Target, the OsmC family peroxiredoxin from Aerococcus: MTKMHVQAEVLENLHLKLSVDGHDYELDHDLPDSDYQPQATSPAGALLIGLAGCKLMLAQSYLRSRKLEGVTVSLDLEANLGRDDQKHRNLLADVKLNIDGDLTDKQRKNLQRYVDSQCAVEQIILSDSNRIQTHYQFN

Starting minibinder: DKYMLMLRMHRQIKSYLAQGRLDDARDLYEEAVMIVEGDPQPKLKAVLEMSEDAVYDYEDANPQ

Co-folded model of the target and the binder:
């Protein structure tokens, strides 16, 4: 089991500074009726970064374990966040992994099977086993 | 040392598959991939491919 820690604070308005296990990040959001330009992605964008990153890292790890240095990978992801017919929030994502270089037919098939079966972020998003608790401390 | 570790992991993967524990075999196979990623010596790659074949041959014989 992996334990992770996130600390966050508001810089201004909806602009946030976060630290995840010692790595610094920012999130932001547009403001209604304002010309403000967000300086970082939104919480939804961060979720999609995690999903895209997981898939891309798995593909890269597969290639590196085979020492396939002439093969490169990249990813394009498009997503819509909305609600289904029963008004439940949903995520509709299309992911395209681009693999350029020489692979055997077996390696092509097995790379796909590896990414599809090992993407923990996707499995977590689709799981019924999640538990999230929010505690409020008023001082 | 890593070679013997990889052989032990391969045997455990086959043991999981013999028990029908596909998810456990997949988890251990992913760990094997990460070990070899850092040092893809020919000996280690060869064992990794054996483990890969074992997992995916099982999947082909036991559709999900």

Every structure and every effect on binding described here is a computational prediction, and none has been measured.

## Tryptophan at position 56

Problem: What does tryptophan in place of Tyr56, on the binder's third helix, do?

Solution: Predicted affinity decreases sharply, and the starting design remains the parent sequence. Tyr56 lies against target Asn110 and Arg113, hydrogen-bonding to the backbone of target Tyr114 and, through its own backbone, to Arg113. The variant cannot be placed reliably, perhaps because tryptophan is bulkier and lacks tyrosine's hydroxyl.

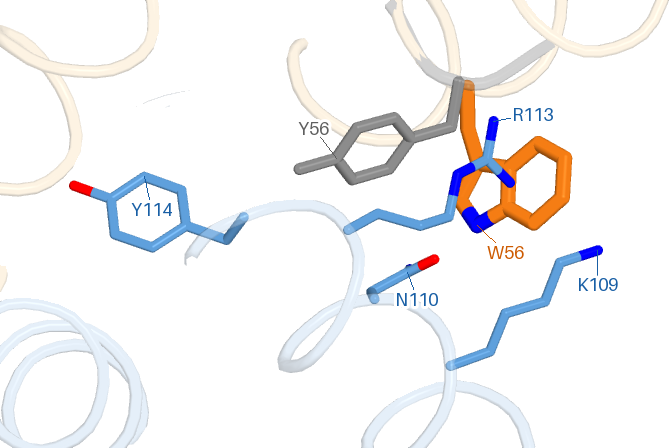
Tryptophan (orange) in place of Tyr56 (gray), overlaid on the parent's pose, with target Lys109, Asn110, Arg113 and Tyr114 in blue. These views use one predicted model apiece and draw its polar contacts as dashes; some don't hold up in repeat predictions, and the text doesn't count them.

## Alanine at position 37

Problem: How does alanine in place of Glu37, on the binder's second helix, fare?

Solution: The modelled interface improves, and this variant becomes the parent sequence. Alanine gives up a hydrogen bond to target Ser61 and a salt bridge to target Arg64, but still touches both residues and Ser65, and its backbone now hydrogen-bonds to Arg64. A small side chain may let the helix settle closer.

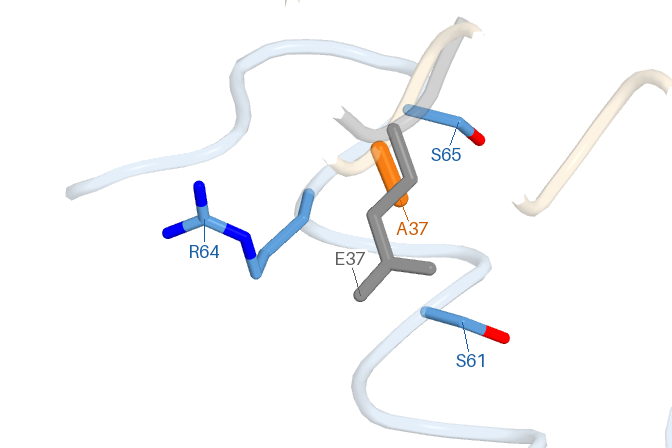
Alanine in place of Glu37, with target Ser61, Arg64 and Ser65.

## Asparagine at position 56

Problem: What follows from asparagine in place of the binder's Tyr56?

Solution: The variant is a poorer predicted binder and is set aside. Asparagine hydrogen-bonds to target Asn110 and keeps the Arg113 contacts, but loses the packing against Asn110 and the bond to the Tyr114 backbone, probably for lack of reach. A new contact between binder Glu30 and target Leu58 apparently does not compensate.

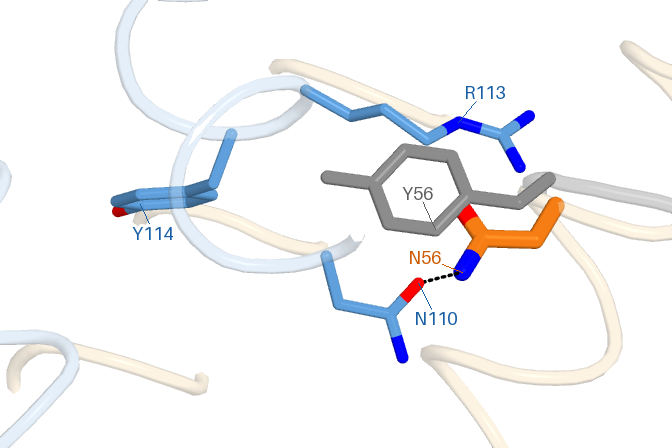
Asparagine in place of Tyr56, with target Asn110, Arg113 and Tyr114.

## Glycine at position 48

Problem: What happens with glycine in place of Leu48, on the binder's third helix?

Solution: This replacement is expected to hurt badly, so leucine stays. Leu48 rests against target Arg66, and without it no dependable binding arrangement emerges. Glycine removes that packing surface and may also loosen the helix.

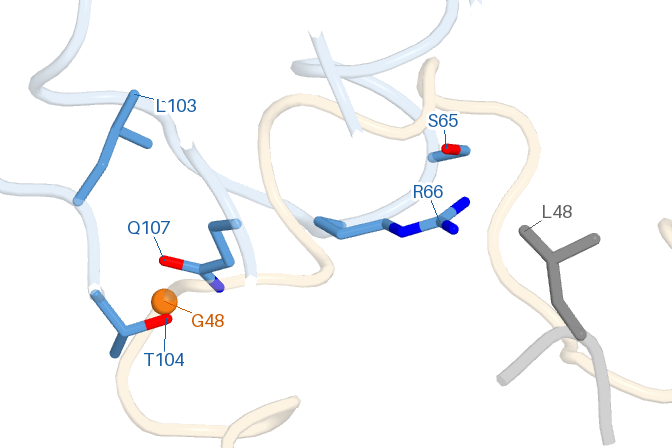
Glycine in place of Leu48, overlaid on the parent's pose, with target Ser65, Arg66, Leu103, Thr104 and Gln107.

## Valine at position 29

Problem: How does valine in place of Tyr29, on the binder's second helix, compare?

Solution: It underperforms in silico by a wide margin and is dropped. Tyr29 hydrogen-bonds to target Arg66 while leaning on target Tyr114. Valine has neither ring nor hydroxyl, which may be why the binder's position becomes uncertain.

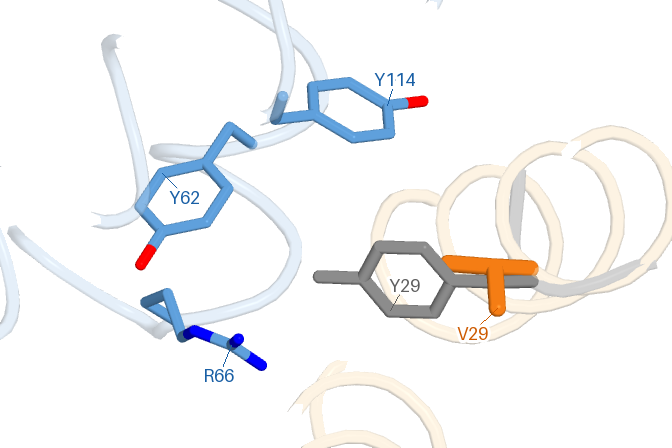
Valine in place of Tyr29, with target Tyr62, Arg66 and Tyr114.

## Lysine at position 59

Problem: What is the effect of lysine in place of Glu59, on the binder's third helix?

Solution: Predicted affinity decreases steeply, and glutamate is retained. Glu59 forms a salt bridge with target Arg113, whereas the variant has no well-defined placement. Repulsion between lysine and that arginine is a likely cause.

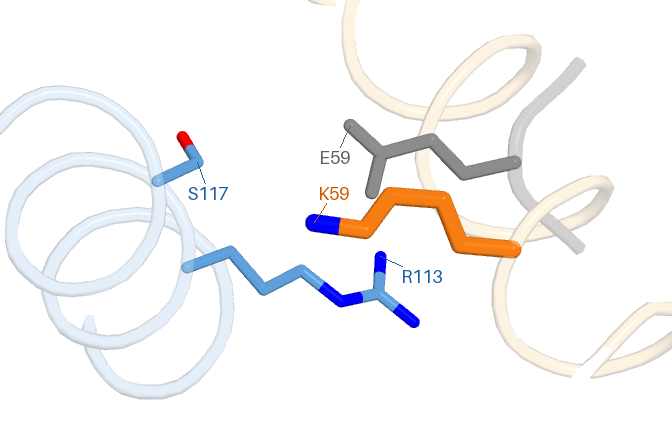
Lysine in place of Glu59, with target Arg113 and Ser117.

## Methionine at position 33

Problem: What comes of methionine in place of Val33, on the binder's second helix?

Solution: The modelled interface deteriorates, so valine stays. Methionine keeps valine's contacts with target Ser61 and Tyr114 and adds Tyr62. However, binder Tyr29 and Leu48 lose their hold on target Arg66, and binder Glu52 loses its hydrogen bond to target Tyr62. The longer side chain seems to crowd its neighbours.

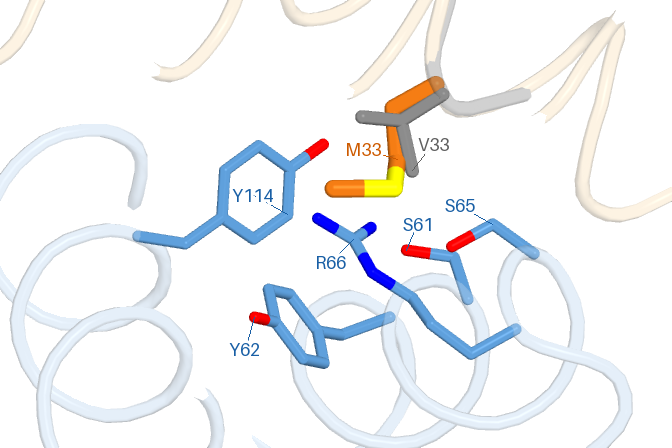
Methionine in place of Val33, with target Ser61, Tyr62, Ser65, Arg66 and Tyr114.

## Isoleucine at position 29

Problem: How does the binder fare with isoleucine in place of Tyr29?

Solution: It is a far poorer predicted binder, with no trustworthy fit to the target, and the parent sequence stands. Isoleucine is hydrophobic but cannot supply tyrosine's hydrogen bond to target Arg66, and its branched shape may be a poor substitute for a ring against target Tyr114.

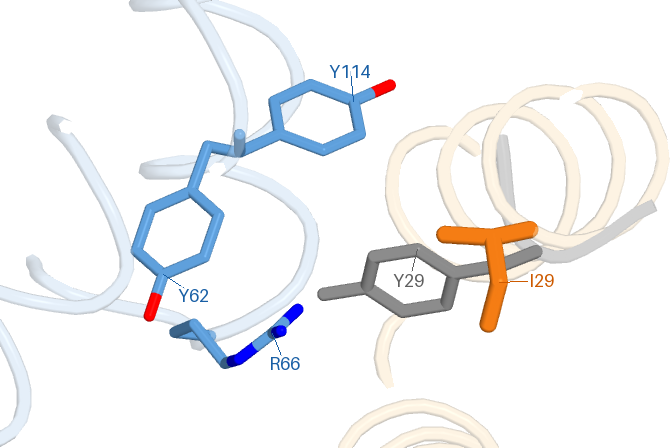
Isoleucine in place of Tyr29, with target Tyr62, Arg66 and Tyr114.

## Tyrosine at position 30

Problem: What does tyrosine in place of Glu30, on the binder's second helix, change?

Solution: Predicted affinity increases, and Tyr30 joins Ala37 in the parent sequence. Glutamate touches target Tyr114 and Gln118 and hydrogen-bonds to the latter. Tyrosine trades these contacts for packing against target Leu58, suggesting that covering this hydrophobic side chain is worth more than the polar bond.

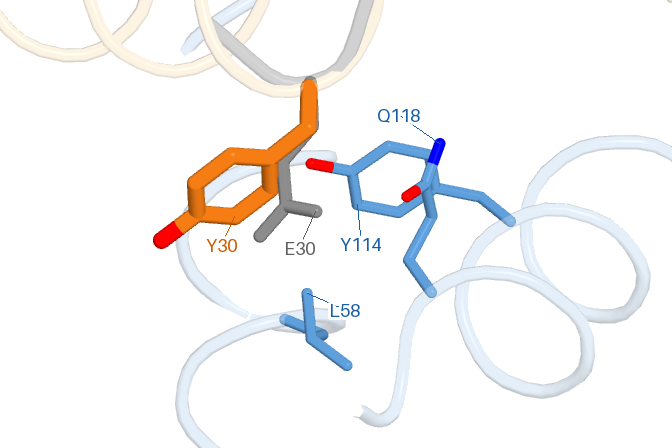
Tyrosine in place of Glu30, with target Leu58, Tyr114 and Gln118.

## Isoleucine at position 45

Problem: What happens with isoleucine in place of Lys45, on the binder's third helix?

Solution: The variant outperforms the parent sequence in silico and succeeds it. Both side chains lie against target Arg66, so the contacts alone do not explain the gain. Isoleucine may help by keeping the packing while removing a positive charge near target Arg66 and Lys67.

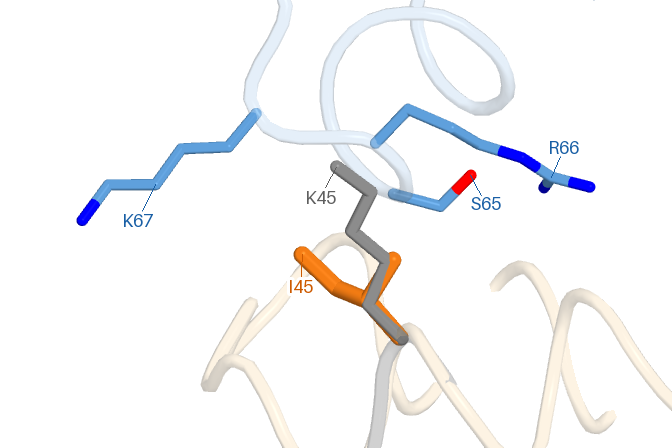
Isoleucine in place of Lys45, with target Ser65, Arg66 and Lys67.

## Methionine at position 33 in a new background

Problem: With Tyr30 and Ile45 now in the binder, what does methionine in place of Val33 do?

Solution: It is again expected to hurt and is not kept. Methionine holds on to target Tyr114 but exchanges Ser61 for Tyr62 and Ser65. Binder Ala37 stops packing against target Arg64, and binder Tyr29 once more loses its hydrogen bond to target Arg66. That repeated loss suggests there is little spare room here.

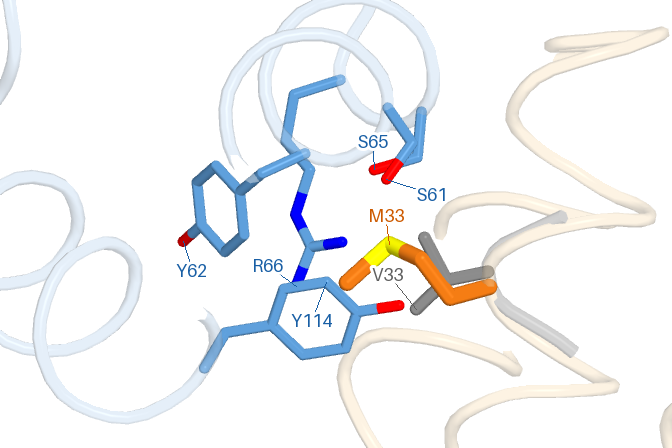
Methionine in place of Val33, with target Ser61, Tyr62, Ser65, Arg66 and Tyr114.

## Glutamate at position 45

Problem: How does glutamate in place of the binder's Ile45 compare?

Solution: Predicted affinity decreases, and isoleucine stays. Glutamate touches target Lys67 instead of Arg66 and forms a salt bridge with neither, although binder Glu49 gains one with target Lys106. Since isoleucine outranks both lysine and glutamate, nonpolar packing on Arg66 appears to suit this position better than either charge.

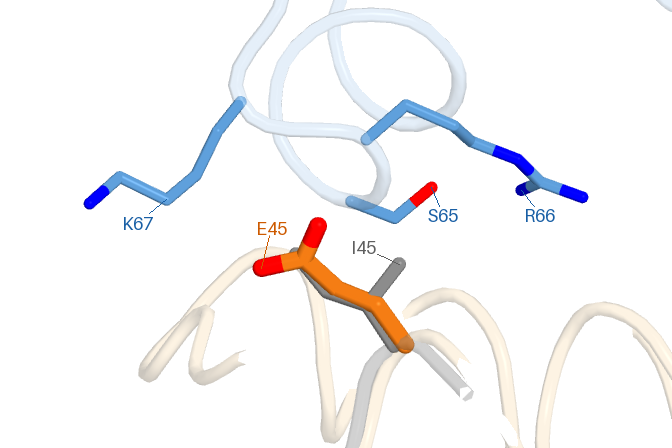
Glutamate in place of Ile45, with target Ser65, Arg66 and Lys67.

## Tryptophan at position 37

Problem: What results from tryptophan in place of the binder's Ala37?

Solution: The variant underperforms in silico, so alanine remains. Tryptophan still meets target Arg64 and Ser65, but loses the Ser61 contact and the backbone hydrogen bond to Arg64. Like glutamate, it may be too large to permit a close approach.

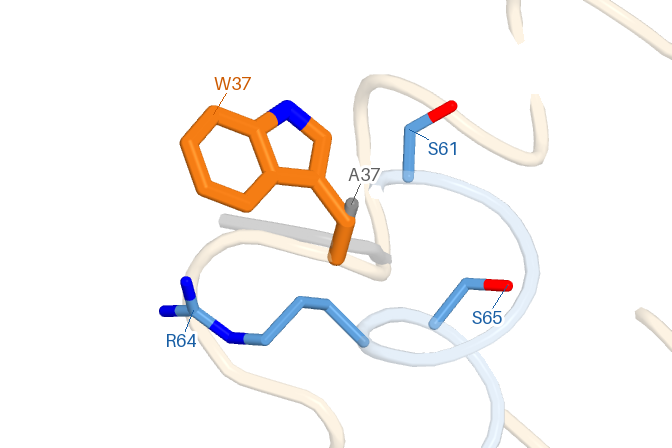
Tryptophan in place of Ala37, with target Ser61, Arg64 and Ser65.

## Glycine at position 29

Problem: What is the effect of glycine in place of the binder's Tyr29?

Solution: The variant is a poorer predicted binder and is discarded. Glycine makes no lasting contact where tyrosine engages target Arg66 and Tyr114, and binder Glu52 loses its hydrogen bond to target Tyr62. The contacts do not explain why the penalty is milder than for valine or isoleucine, though those arise in an earlier parent sequence.

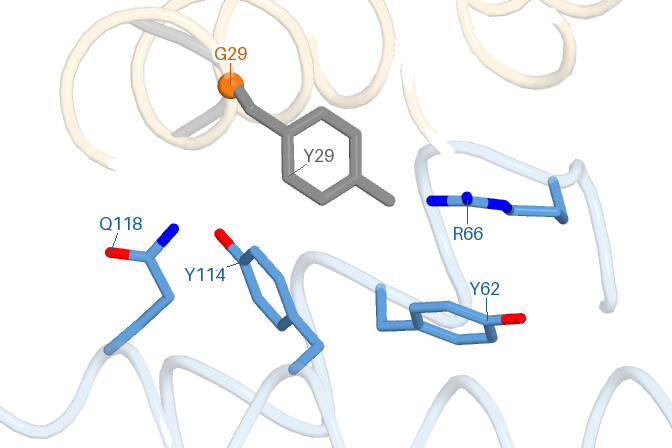
Glycine in place of Tyr29, with target Tyr62, Arg66, Tyr114 and Gln118.

## Tryptophan at position 48

Problem: How does the binder respond to tryptophan in place of Leu48?

Solution: The modelled interface deteriorates severely, and leucine is kept. Tryptophan reaches target Tyr62 and Ser65 as well as Arg66, while binder Tyr30 picks up target Tyr114 and Gln118, and binder Glu49 meets Arg66. Yet binder Tyr29 loses its bond to Arg66, and binder Val33 and Ala37 lose their packing against target Ser61 and Arg64, respectively. The large ring may push the second helix out of position.

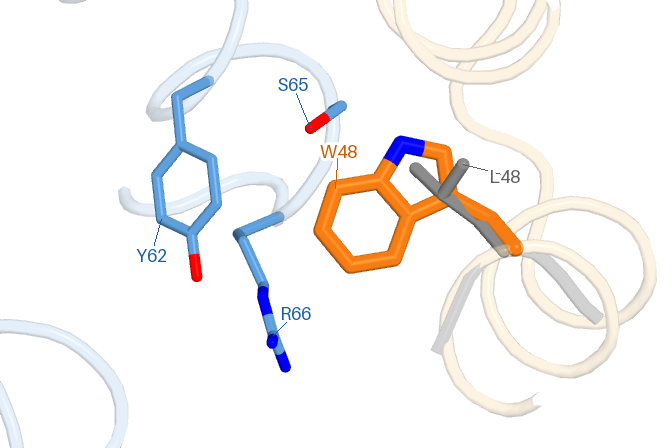
Tryptophan in place of Leu48, with target Tyr62, Ser65 and Arg66.

## Aspartate at position 56

Problem: What follows from aspartate in place of the binder's Tyr56?

Solution: Predicted affinity decreases greatly, so tyrosine stays. Aspartate forms salt bridges with target Lys109 and Arg113 and keeps the backbone bond to Arg113. Binder Asp60 also pairs with Lys109, and binder Glu59 settles against Arg113. These gains apparently cannot replace the ring's packing and tyrosine's hydrogen bond to the backbone of target Tyr114.

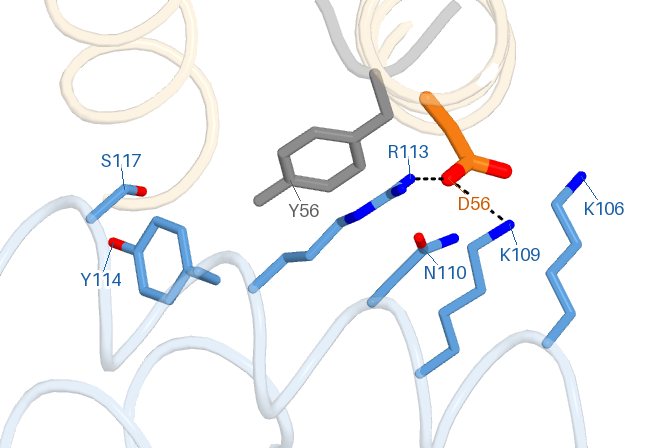
Aspartate in place of Tyr56, with target Lys106, Lys109, Asn110, Arg113, Tyr114 and Ser117.

## What the predictions favor

The best design overall carries Ala37, Tyr30 and Ile45. It is a far better predicted binder than the start, and its interface is modelled with confidence.

Final sequence: DKYMLMLRMHRQIKSYLAQGRLDDARDLYYEAVMIVAGDPQPKLIAVLEMSEDAVYDYEDANPQ

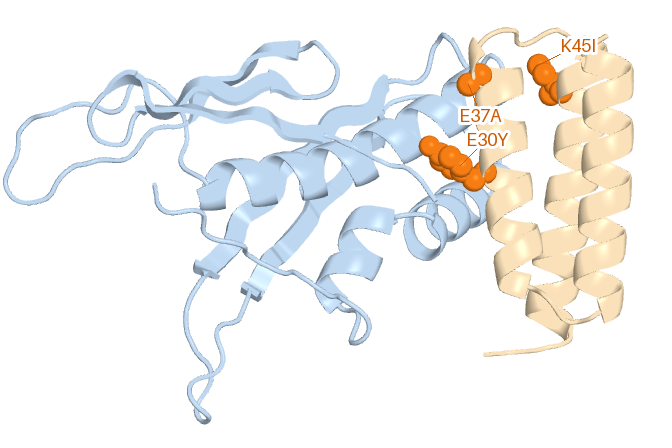
The whole final complex, with the target in pale blue, the binder in pale orange and the side chains that differ from the start as orange spheres.

The predictions favor tyrosine at binder positions 29 and 56, where it combines ring packing with hydrogen bonding around target Arg66, Asn110, Arg113 and Tyr114. They also favor medium-sized aliphatic side chains at 45 and 48 against target Arg66, compact valine at 33 and alanine at 37 beside target Ser61, and tyrosine at 30 over target Leu58.

Acidic binder residues complement the target's positive charges: Glu52 pairs with Arg66, Asp53 with Lys106, and Glu59 and Asp60 with Arg113, although only Glu59 is probed by a replacement.

The predictions disfavor a positive charge at 59, either charge at 45, added bulk at 33, 37 or 48, glycine at 48, and loss of the tyrosine at 29 or 56. Extra contacts are not expected to help when they disturb the existing network around target Arg66.